Nanobody variants against Manduca sexta fatty acid-binding protein 1

A protein surface that mixes charged and nonpolar groups poses a chemical problem: covering the nonpolar ones is favorable, but stripping water from the charges beside them is costly. This site on fatty acid-binding protein 1 from Manduca sexta is such a surface, formed mostly by strands that carry acidic residues and lysines alongside valine and proline. All structures and binding changes described here are computed predictions, not experimental observations.

Target sequence: MAYLGKVYKFDREENFDGFLKSIGLSEEQVQKYLQYKPSSQLVKEGDKYKYISVSSDGTKETVFESGVETDDVVQGGLPIKTTYTVDGNTVTQVVNSAQGSATFKREYNGDELKVTITSSEWDGVAYRYYKA

Starting nanobody sequence: EVQLVESGGGVVQPGGSLRLSCAASGFTLRTPAMYWYRQAAGIERELIAAIFRRGNTKYVDSVKGRFTISRDNSENTMYLQMNSLRAEDTGLYYCARVEEVESRGKRRFGLIWGQGTLVTVSS

Structure prediction before any mutation:
Amino acid sequence: MAYLGKVYKFDREENFDGFLKSIGLSEEQVQKYLQYKPSSQLVKEGDKYKYISVSSDGTKETVFESGVETDDVVQGGLPIKTTYTVDGNTVTQVVNSAQGSATFKREYNGDELKVTITSSEWDGVAYRYYKA
Amino acid sequence: EVQLVESGGGVVQPGGSLRLSCAASGFTLRTPAMYWYRQAAGIERELIAAIFRRGNTKYVDSVKGRFTISRDNSENTMYLQMNSLRAEDTGLYYCARVEEVESRGKRRFGLIWGQGTLVTVSS
Repeated sequence: MAYLGKVYKFDREENFDGFLKSIGLSEEQVQKYLQYKPSSQLVKEGDKYKYISVSSDGTKETVFESGVETDDVVQGGLPIKTTYTVDGNTVTQVVNSAQGSATFKREYNGDELKVTITSSEWDGVAYRYYKA
Repeated sequence: EVQLVESGGGVVQPGGSLRLSCAASGFTLRTPAMYWYRQAAGIERELIAAIFRRGNTKYVDSVKGRFTISRDNSENTMYLQMNSLRAEDTGLYYCARVEEVESRGKRRFGLIWGQGTLVTVSS
């Protein structure tokens, strides 16, 4: 998989503030998330994967197995259950919480990464774009 | 029905240590993710630490390096070791876990809370 190990830098977003408001974040929280523009790197370590995000706030790493639901907590302290599924050039994350579900569909195409964001409590769609 | 009971709170001087316990009853066979939150006066509850099913942990920056979350699955008990306590750590400390239930054919997620244990850090 050609995208493994490649670093994708944040490029732009569309309607991400709409998504953030749809999950009940305050305007202050929305502004904080809009300033978060990390690089993204996915590596494979044995039969597991590691997401590496680097921003001005430091490095965050998330380890997962494809199709295995795990527990996590997002910024702001909300517990979630999350499942990443790796299928070819697509990595889909489903996040479940007490507030509903969200889906982050990551489509890798050469030097481009497109993330499509949808939610059970929202009829819109958001996008985040990255370039290697 | 799962119930959570916190204990170990008390009054301590700055720089001191406390160990909080969270005892679970009505527990299932699986090891759940569990969480410590705190609530200072006039502020919403905030997450401070998490321990996940596989034993990995997360901490907010303000407690990282000072607090250690751990769990003894044989006793259905989670712990929070709090070292180098500061006045800002004063608050009511709650343990929590996610409860997943099926309701009307759909998965629903809720939080189960304990009653809290008070930690006061003052000279």

Residues are numbered sequentially along each chain, without an antibody numbering scheme. Each design makes replacements in the baseline, the best binder so far, which is initially the starting nanobody.

How are E100D, R107D and F109Q predicted to alter the interaction with the target? They diminish it. In the baseline's CDR3 loop, Arg107 forms a salt bridge with target Glu69, Glu100 lies near that same acid, and Phe109 rests against target Lys81, Asn96, Ser97 and Ala98. The variant cannot be placed reliably, so charge repulsion and lost packing are only inferred causes.

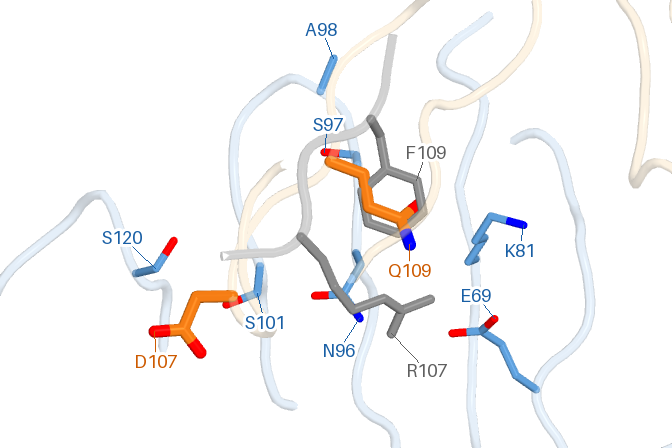
F109Q and R107D near target Glu69, Lys81 and Asn96, with old side chains gray, new ones orange and target residues blue. Here and below, any dashes link polar atoms that lie close in one sampled model; the text follows the consensus of the predictions, so the two can differ.

What do F52L, K58I and V101Y do to the modelled strength of the complex? They weaken it. In the baseline's CDR2, Phe52 lies against target Asp71 and Asp72, and Lys58 pairs with that Asp72; binder Val101 makes no lasting contact. No dependable binding geometry emerges to show which replacement matters.

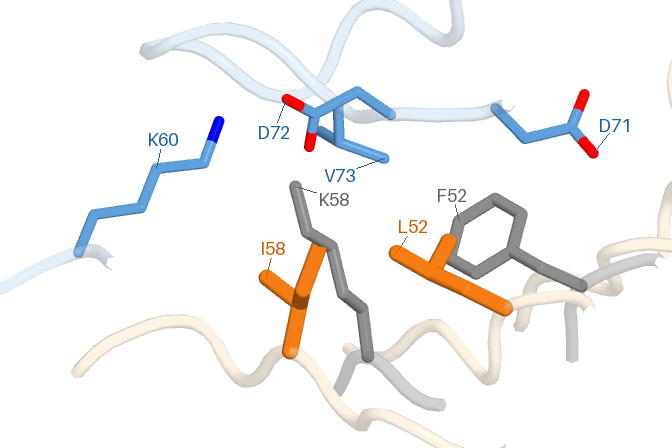
F52L and K58I with target Lys60, Asp71, Asp72 and Val73.

Is the F52L, R54S, F109L design expected to bind less well than the baseline? No, about as well, and the baseline stays. Binder Leu52 keeps the contacts with target Asp71 and Asp72, while Leu109 meets target Ile80, Lys81, Asn96 and Ser97, adding a backbone hydrogen bond to the last. R54S removes only glancing contacts. Neither aromatic ring appears essential.

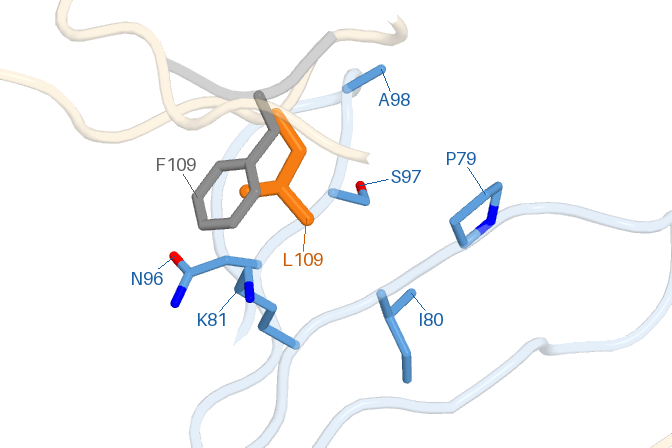
F109L with target Ile80, Lys81, Asn96 and Ser97.

How do A33N, E100F and R107P change the computed interaction? It is diminished, and the binder's placement becomes uncertain. In the baseline, Ala33 of CDR1 sits against target Asp71, where a larger side chain may not fit. Proline also cannot reproduce the salt bridge from binder Arg107 to target Glu69.

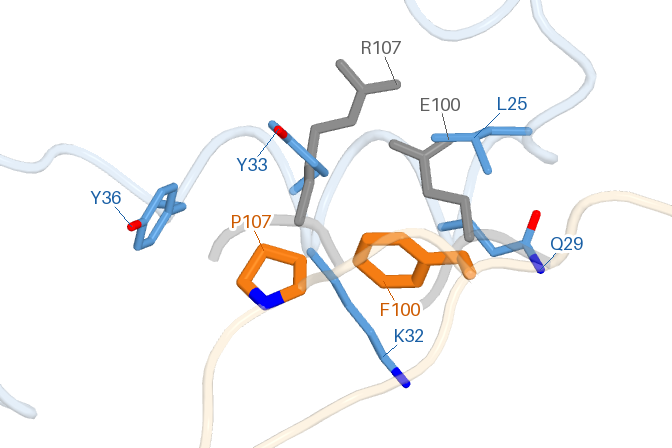
E100F and R107P near target Gln29, Lys32 and Tyr33, with the old binder laid onto the new pose.

What do F52A, F109Q and L111F do to the predicted strength of the complex? They weaken it, leaving no trustworthy pose. Baseline Leu111 touches target Pro79, and both replaced phenylalanines cover target surface. Shrinking one ring to a methyl group and exchanging the other for an amide plausibly sacrifices that packing.

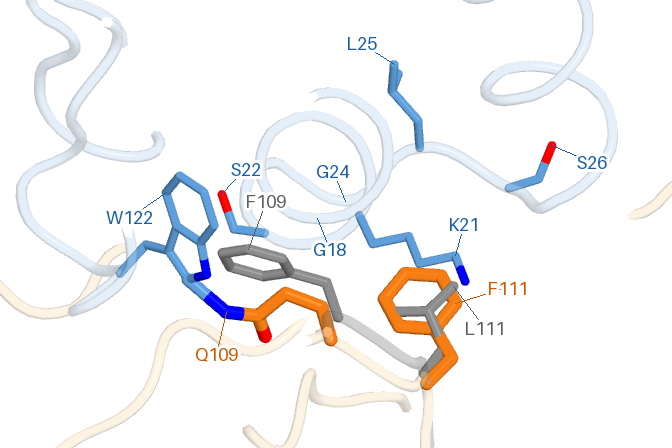
F109Q and L111F near target Lys21, Leu25 and Trp122, with the old binder laid onto the new pose.

Is the L29D, P32D, R53S design predicted to bind less well than the baseline? No, it binds far better in the model and becomes the baseline. Binder Pro32 has no steady contact, whereas Asp32 forms a salt bridge with target Lys81, despite lying near target Asp71. Binder position 29 stays out of contact, and position 53 still only grazes target Asp71. The new charge pair may help, but its contribution is not isolated.

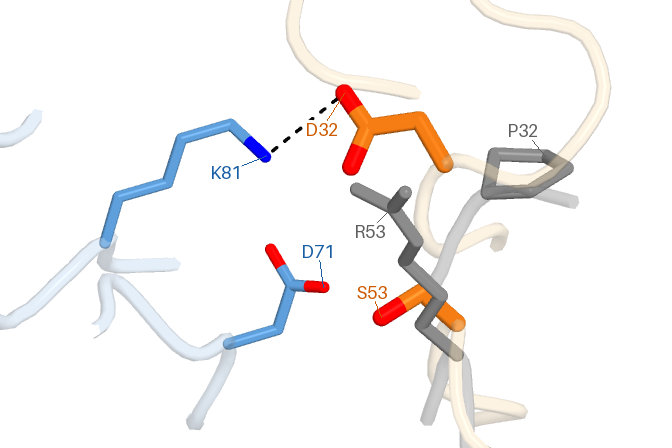
P32D and R53S with target Asp71 and Lys81.

How do A33Y, F52R and F109Q alter the modelled interaction? It is greatly diminished. Binder Ala33 and Phe52 both lean on target Asp71 in the baseline, and Phe109 covers target Lys81, Asn96 and Ser97. Crowding and lost nonpolar packing are possible causes, though the variant has no reliable pose to inspect.

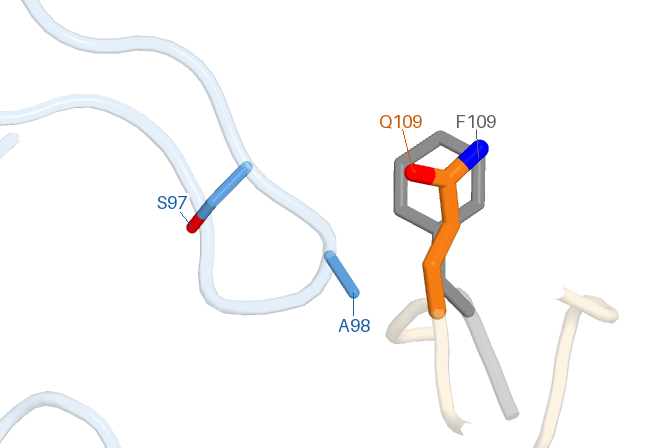
F109Q near target Ser97 and Ala98, with the old binder laid onto the new pose.

What do Y35L, K58R and F109N do to the computed strength of the complex? They weaken it sharply, and the new contacts are uncertain. Baseline Tyr35 spans target Val73 and Pro79. Since K58R preserves the charge facing target Asp72, the smaller binder Leu35 and polar Asn109 are likelier causes.

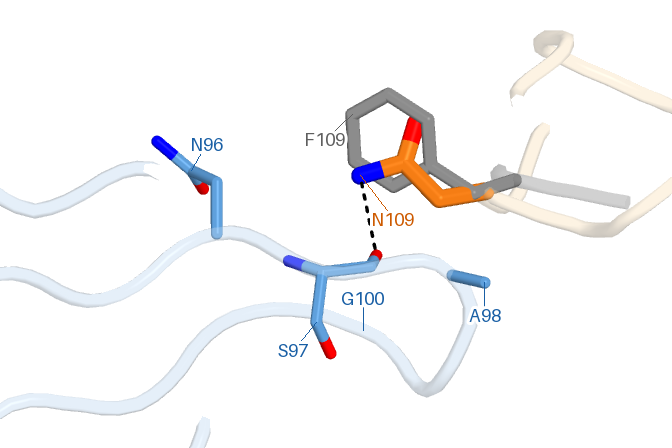
F109N near target Asn96, Ser97 and Ala98, with the old binder laid onto the new pose.

Is the K58Y, V98I design expected to bind less well than the baseline? No, about as well, so neither replacement is kept here. Binder Tyr58 trades the salt bridge to target Asp72 for contact with target Val73, and Ile98 extends its position's reach from target Lys81 to Pro79 and Ile80. Losses elsewhere, including binder Tyr37's hydrogen bond to the target Gly77 backbone, may offset these gains.

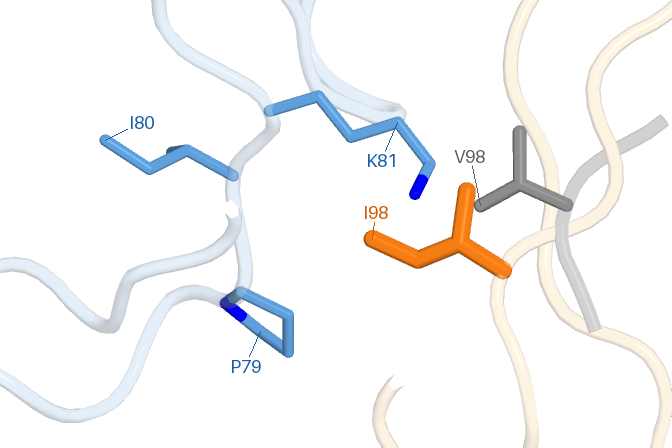
V98I with target Pro79, Ile80 and Lys81.

How are D32Q, F52N and K58Y predicted to affect the interaction? It is diminished, and the binder shifts. Its Gln32 offers target Lys81 a hydrogen bond in place of a salt bridge, Asn52 hydrogen-bonds to target Thr70 and the Asp71 backbone, and Tyr58 meets target Val73 and Gly77. The new polar bonds may not repay the loss of charge pairs and a large nonpolar side chain.

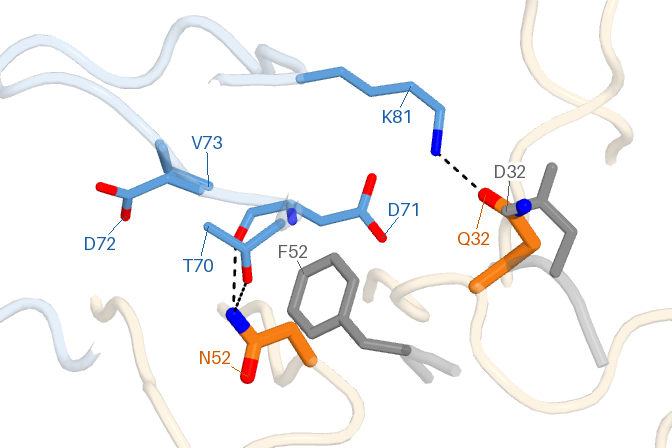
F52N and D32Q with target Thr70, Asp71 and Lys81.

What do F52L, R54S and R107K do to the modelled strength of the complex? Nothing notable, and the baseline stands. Binder Leu52 again covers target Asp71 and Asp72, and Lys107 preserves the salt bridge with target Glu69. R54S removes a positive charge near target Lys48, without evident net benefit in this combination.

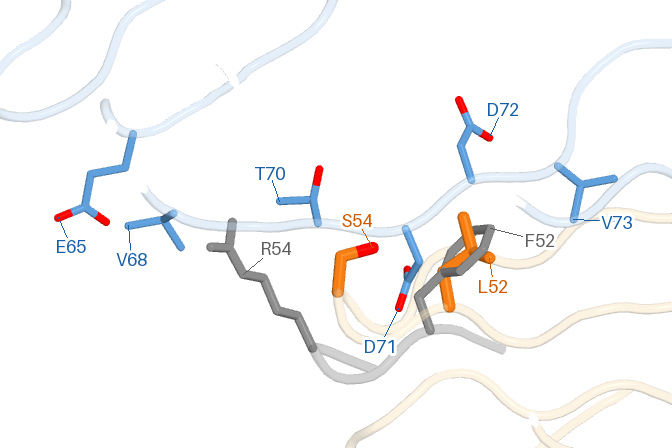
F52L and R54S with target Thr70, Asp71 and Asp72.

How do A33Y and F52N alter the computed interaction? It is greatly diminished, with no credible placement of the binder. Both original residues contact target Asp71. Because an earlier design with F52N still docks, the bulky binder Tyr33 is a reasonable suspect.

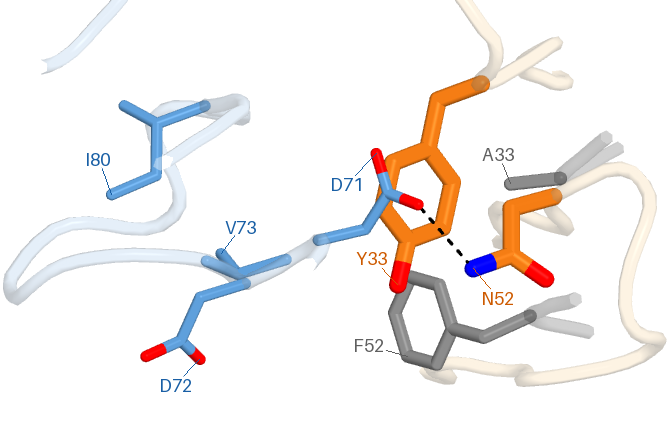
F52N and A33Y with target Asp71, Asp72, Val73 and Ile80.

What do Y35L, K58F and L111W do to the predicted strength of the complex? They weaken it. Binder Leu35 keeps target Pro79 but loses Val73, Phe58 leaves target Asp72 for Val73, and Trp111 reaches target Ala98 as well as Pro79. The binder shifts and its Ala33 loses target Asp71, suggesting that the new shapes disturb the fit.

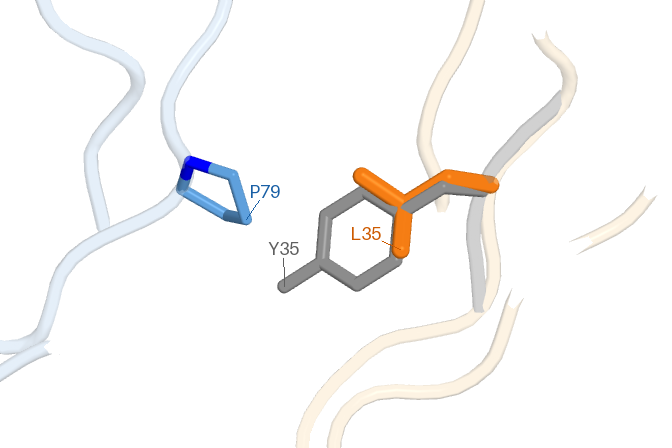
Y35L near target Pro79, with the old binder laid onto the new pose.

Is the K58W, L111M design expected to bind less well than the baseline? No, slightly better, and both replacements are carried forward. Binder Trp58 gives up the salt bridge with target Asp72 to lie across target Val73 and Gly77, while Met111 leaves target Pro79 and just brushes Ala98. Binder Leu47 gains target Pro79 and Phe52 gains target Val73, so better nonpolar coverage may explain the small advantage.

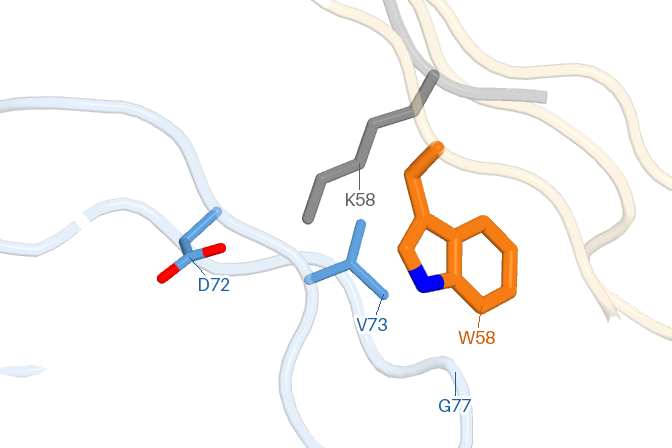
K58W with target Asp72, Val73 and Gly77.

How do D32A, W58R and F109L alter the modelled interaction? They leave it essentially unaltered, and are not kept. Binder Ala32 loses the salt bridge with target Lys81, Arg58 restores one with target Asp72, and Leu109 again packs and bonds with target Ser97. These changes may balance, and binder Asp32 appears dispensable in this setting.

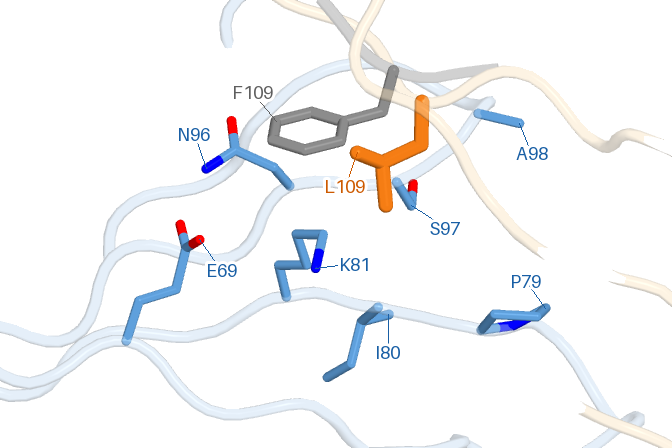
F109L with target Ile80, Lys81, Asn96 and Ser97.

What do F52V, F109D and G110Y do to the computed strength of the complex? They weaken it. Binder Val52 retains target Asp71 but loses Asp72 and Val73, Asp109 only skims the surface that phenylalanine covers, and Tyr110 finds no steady partner. Thinner packing probably contributes, as may the lost bridge from binder Asp32 to target Lys81.

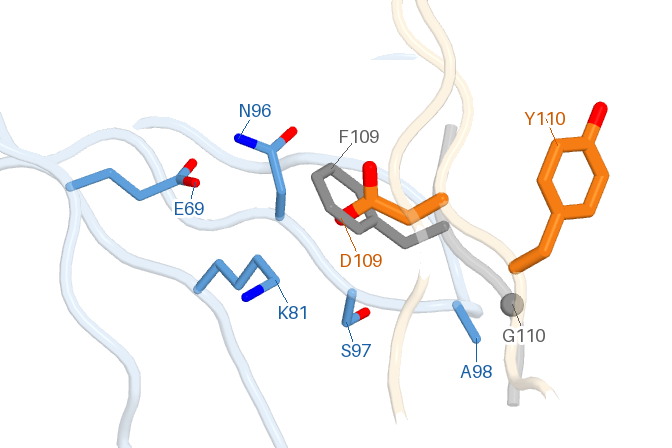
F109D and G110Y with target Lys81, Asn96, Ser97 and Ala98.

Is the F52M, W58Y, V98I design predicted to bind less well than the baseline? No, better, and it becomes the baseline. Binder Met52 contacts target Asp71 and Val73, and Tyr58 keeps target Val73. Binder Ile98 presses against target Lys81 and Ser97, where valine makes only light contact with the target, and binder Ser53 gains hydrogen bonds to target Asp71. Since binder Tyr58 and Ile98 bring no gain in an earlier design, the benefit may depend on the methionines at binder positions 52 and 111.

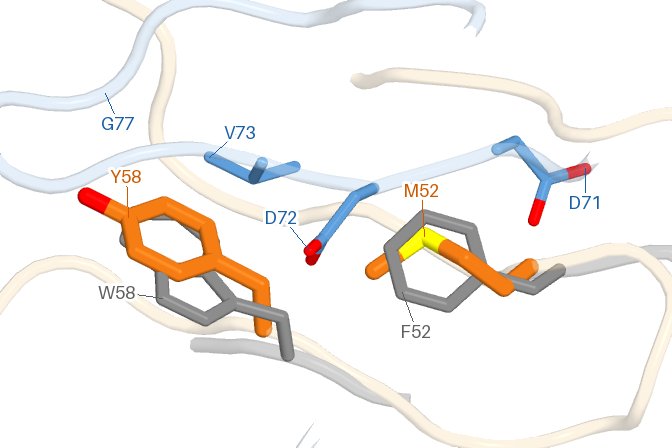
F52M and W58Y with target Asp71, Asp72, Val73 and Gly77.

This design is the best overall, carrying L29D, P32D, F52M, R53S, K58Y, V98I and L111M. It is predicted to bind far better than the start, with moderate confidence in the modelled interface.

Final nanobody sequence: EVQLVESGGGVVQPGGSLRLSCAASGFTDRTDAMYWYRQAAGIERELIAAIMSRGNTYYVDSVKGRFTISRDNSENTMYLQMNSLRAEDTGLYYCARIEEVESRGKRRFGMIWGQGTLVTVSS

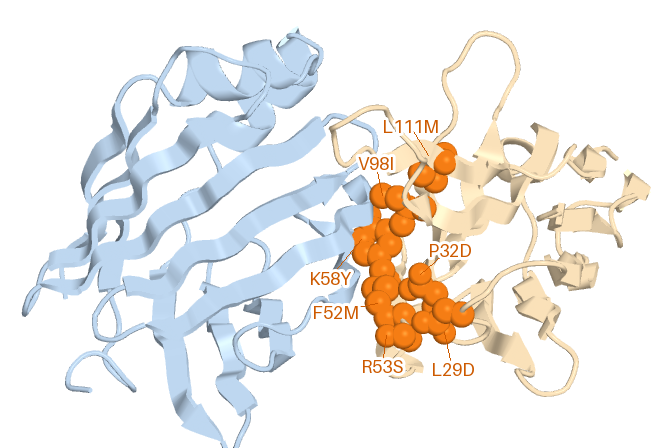
The whole final complex, with the target pale blue, the binder pale orange and side chains that differ from the start as orange spheres.

The predictions favor nonpolar packing flanked by matched charges. On the binder, that means Met, Phe or Leu at 52 against target Asp71, and Phe or Leu at 109 against target Lys81 and Asn96. Binder Tyr35, Leu47 and Tyr58 cover the target's Val73 and Pro79 patch, although position 58 also accepts tryptophan or a positive residue that pairs with target Asp72. The favored design meets target Lys81 with binder Asp32 and Ile98, target Asp71 with small Ala33 and hydrogen-bonding Ser53, and target Glu69 with a positive residue at 107.

The predictions disfavor designs that enlarge binder position 33, put leucine at 35, place small or polar residues at 52, make 109 polar, or remove the positive charge at 107. Because every replacement is tested alongside others, these preferences are inferences from combinations.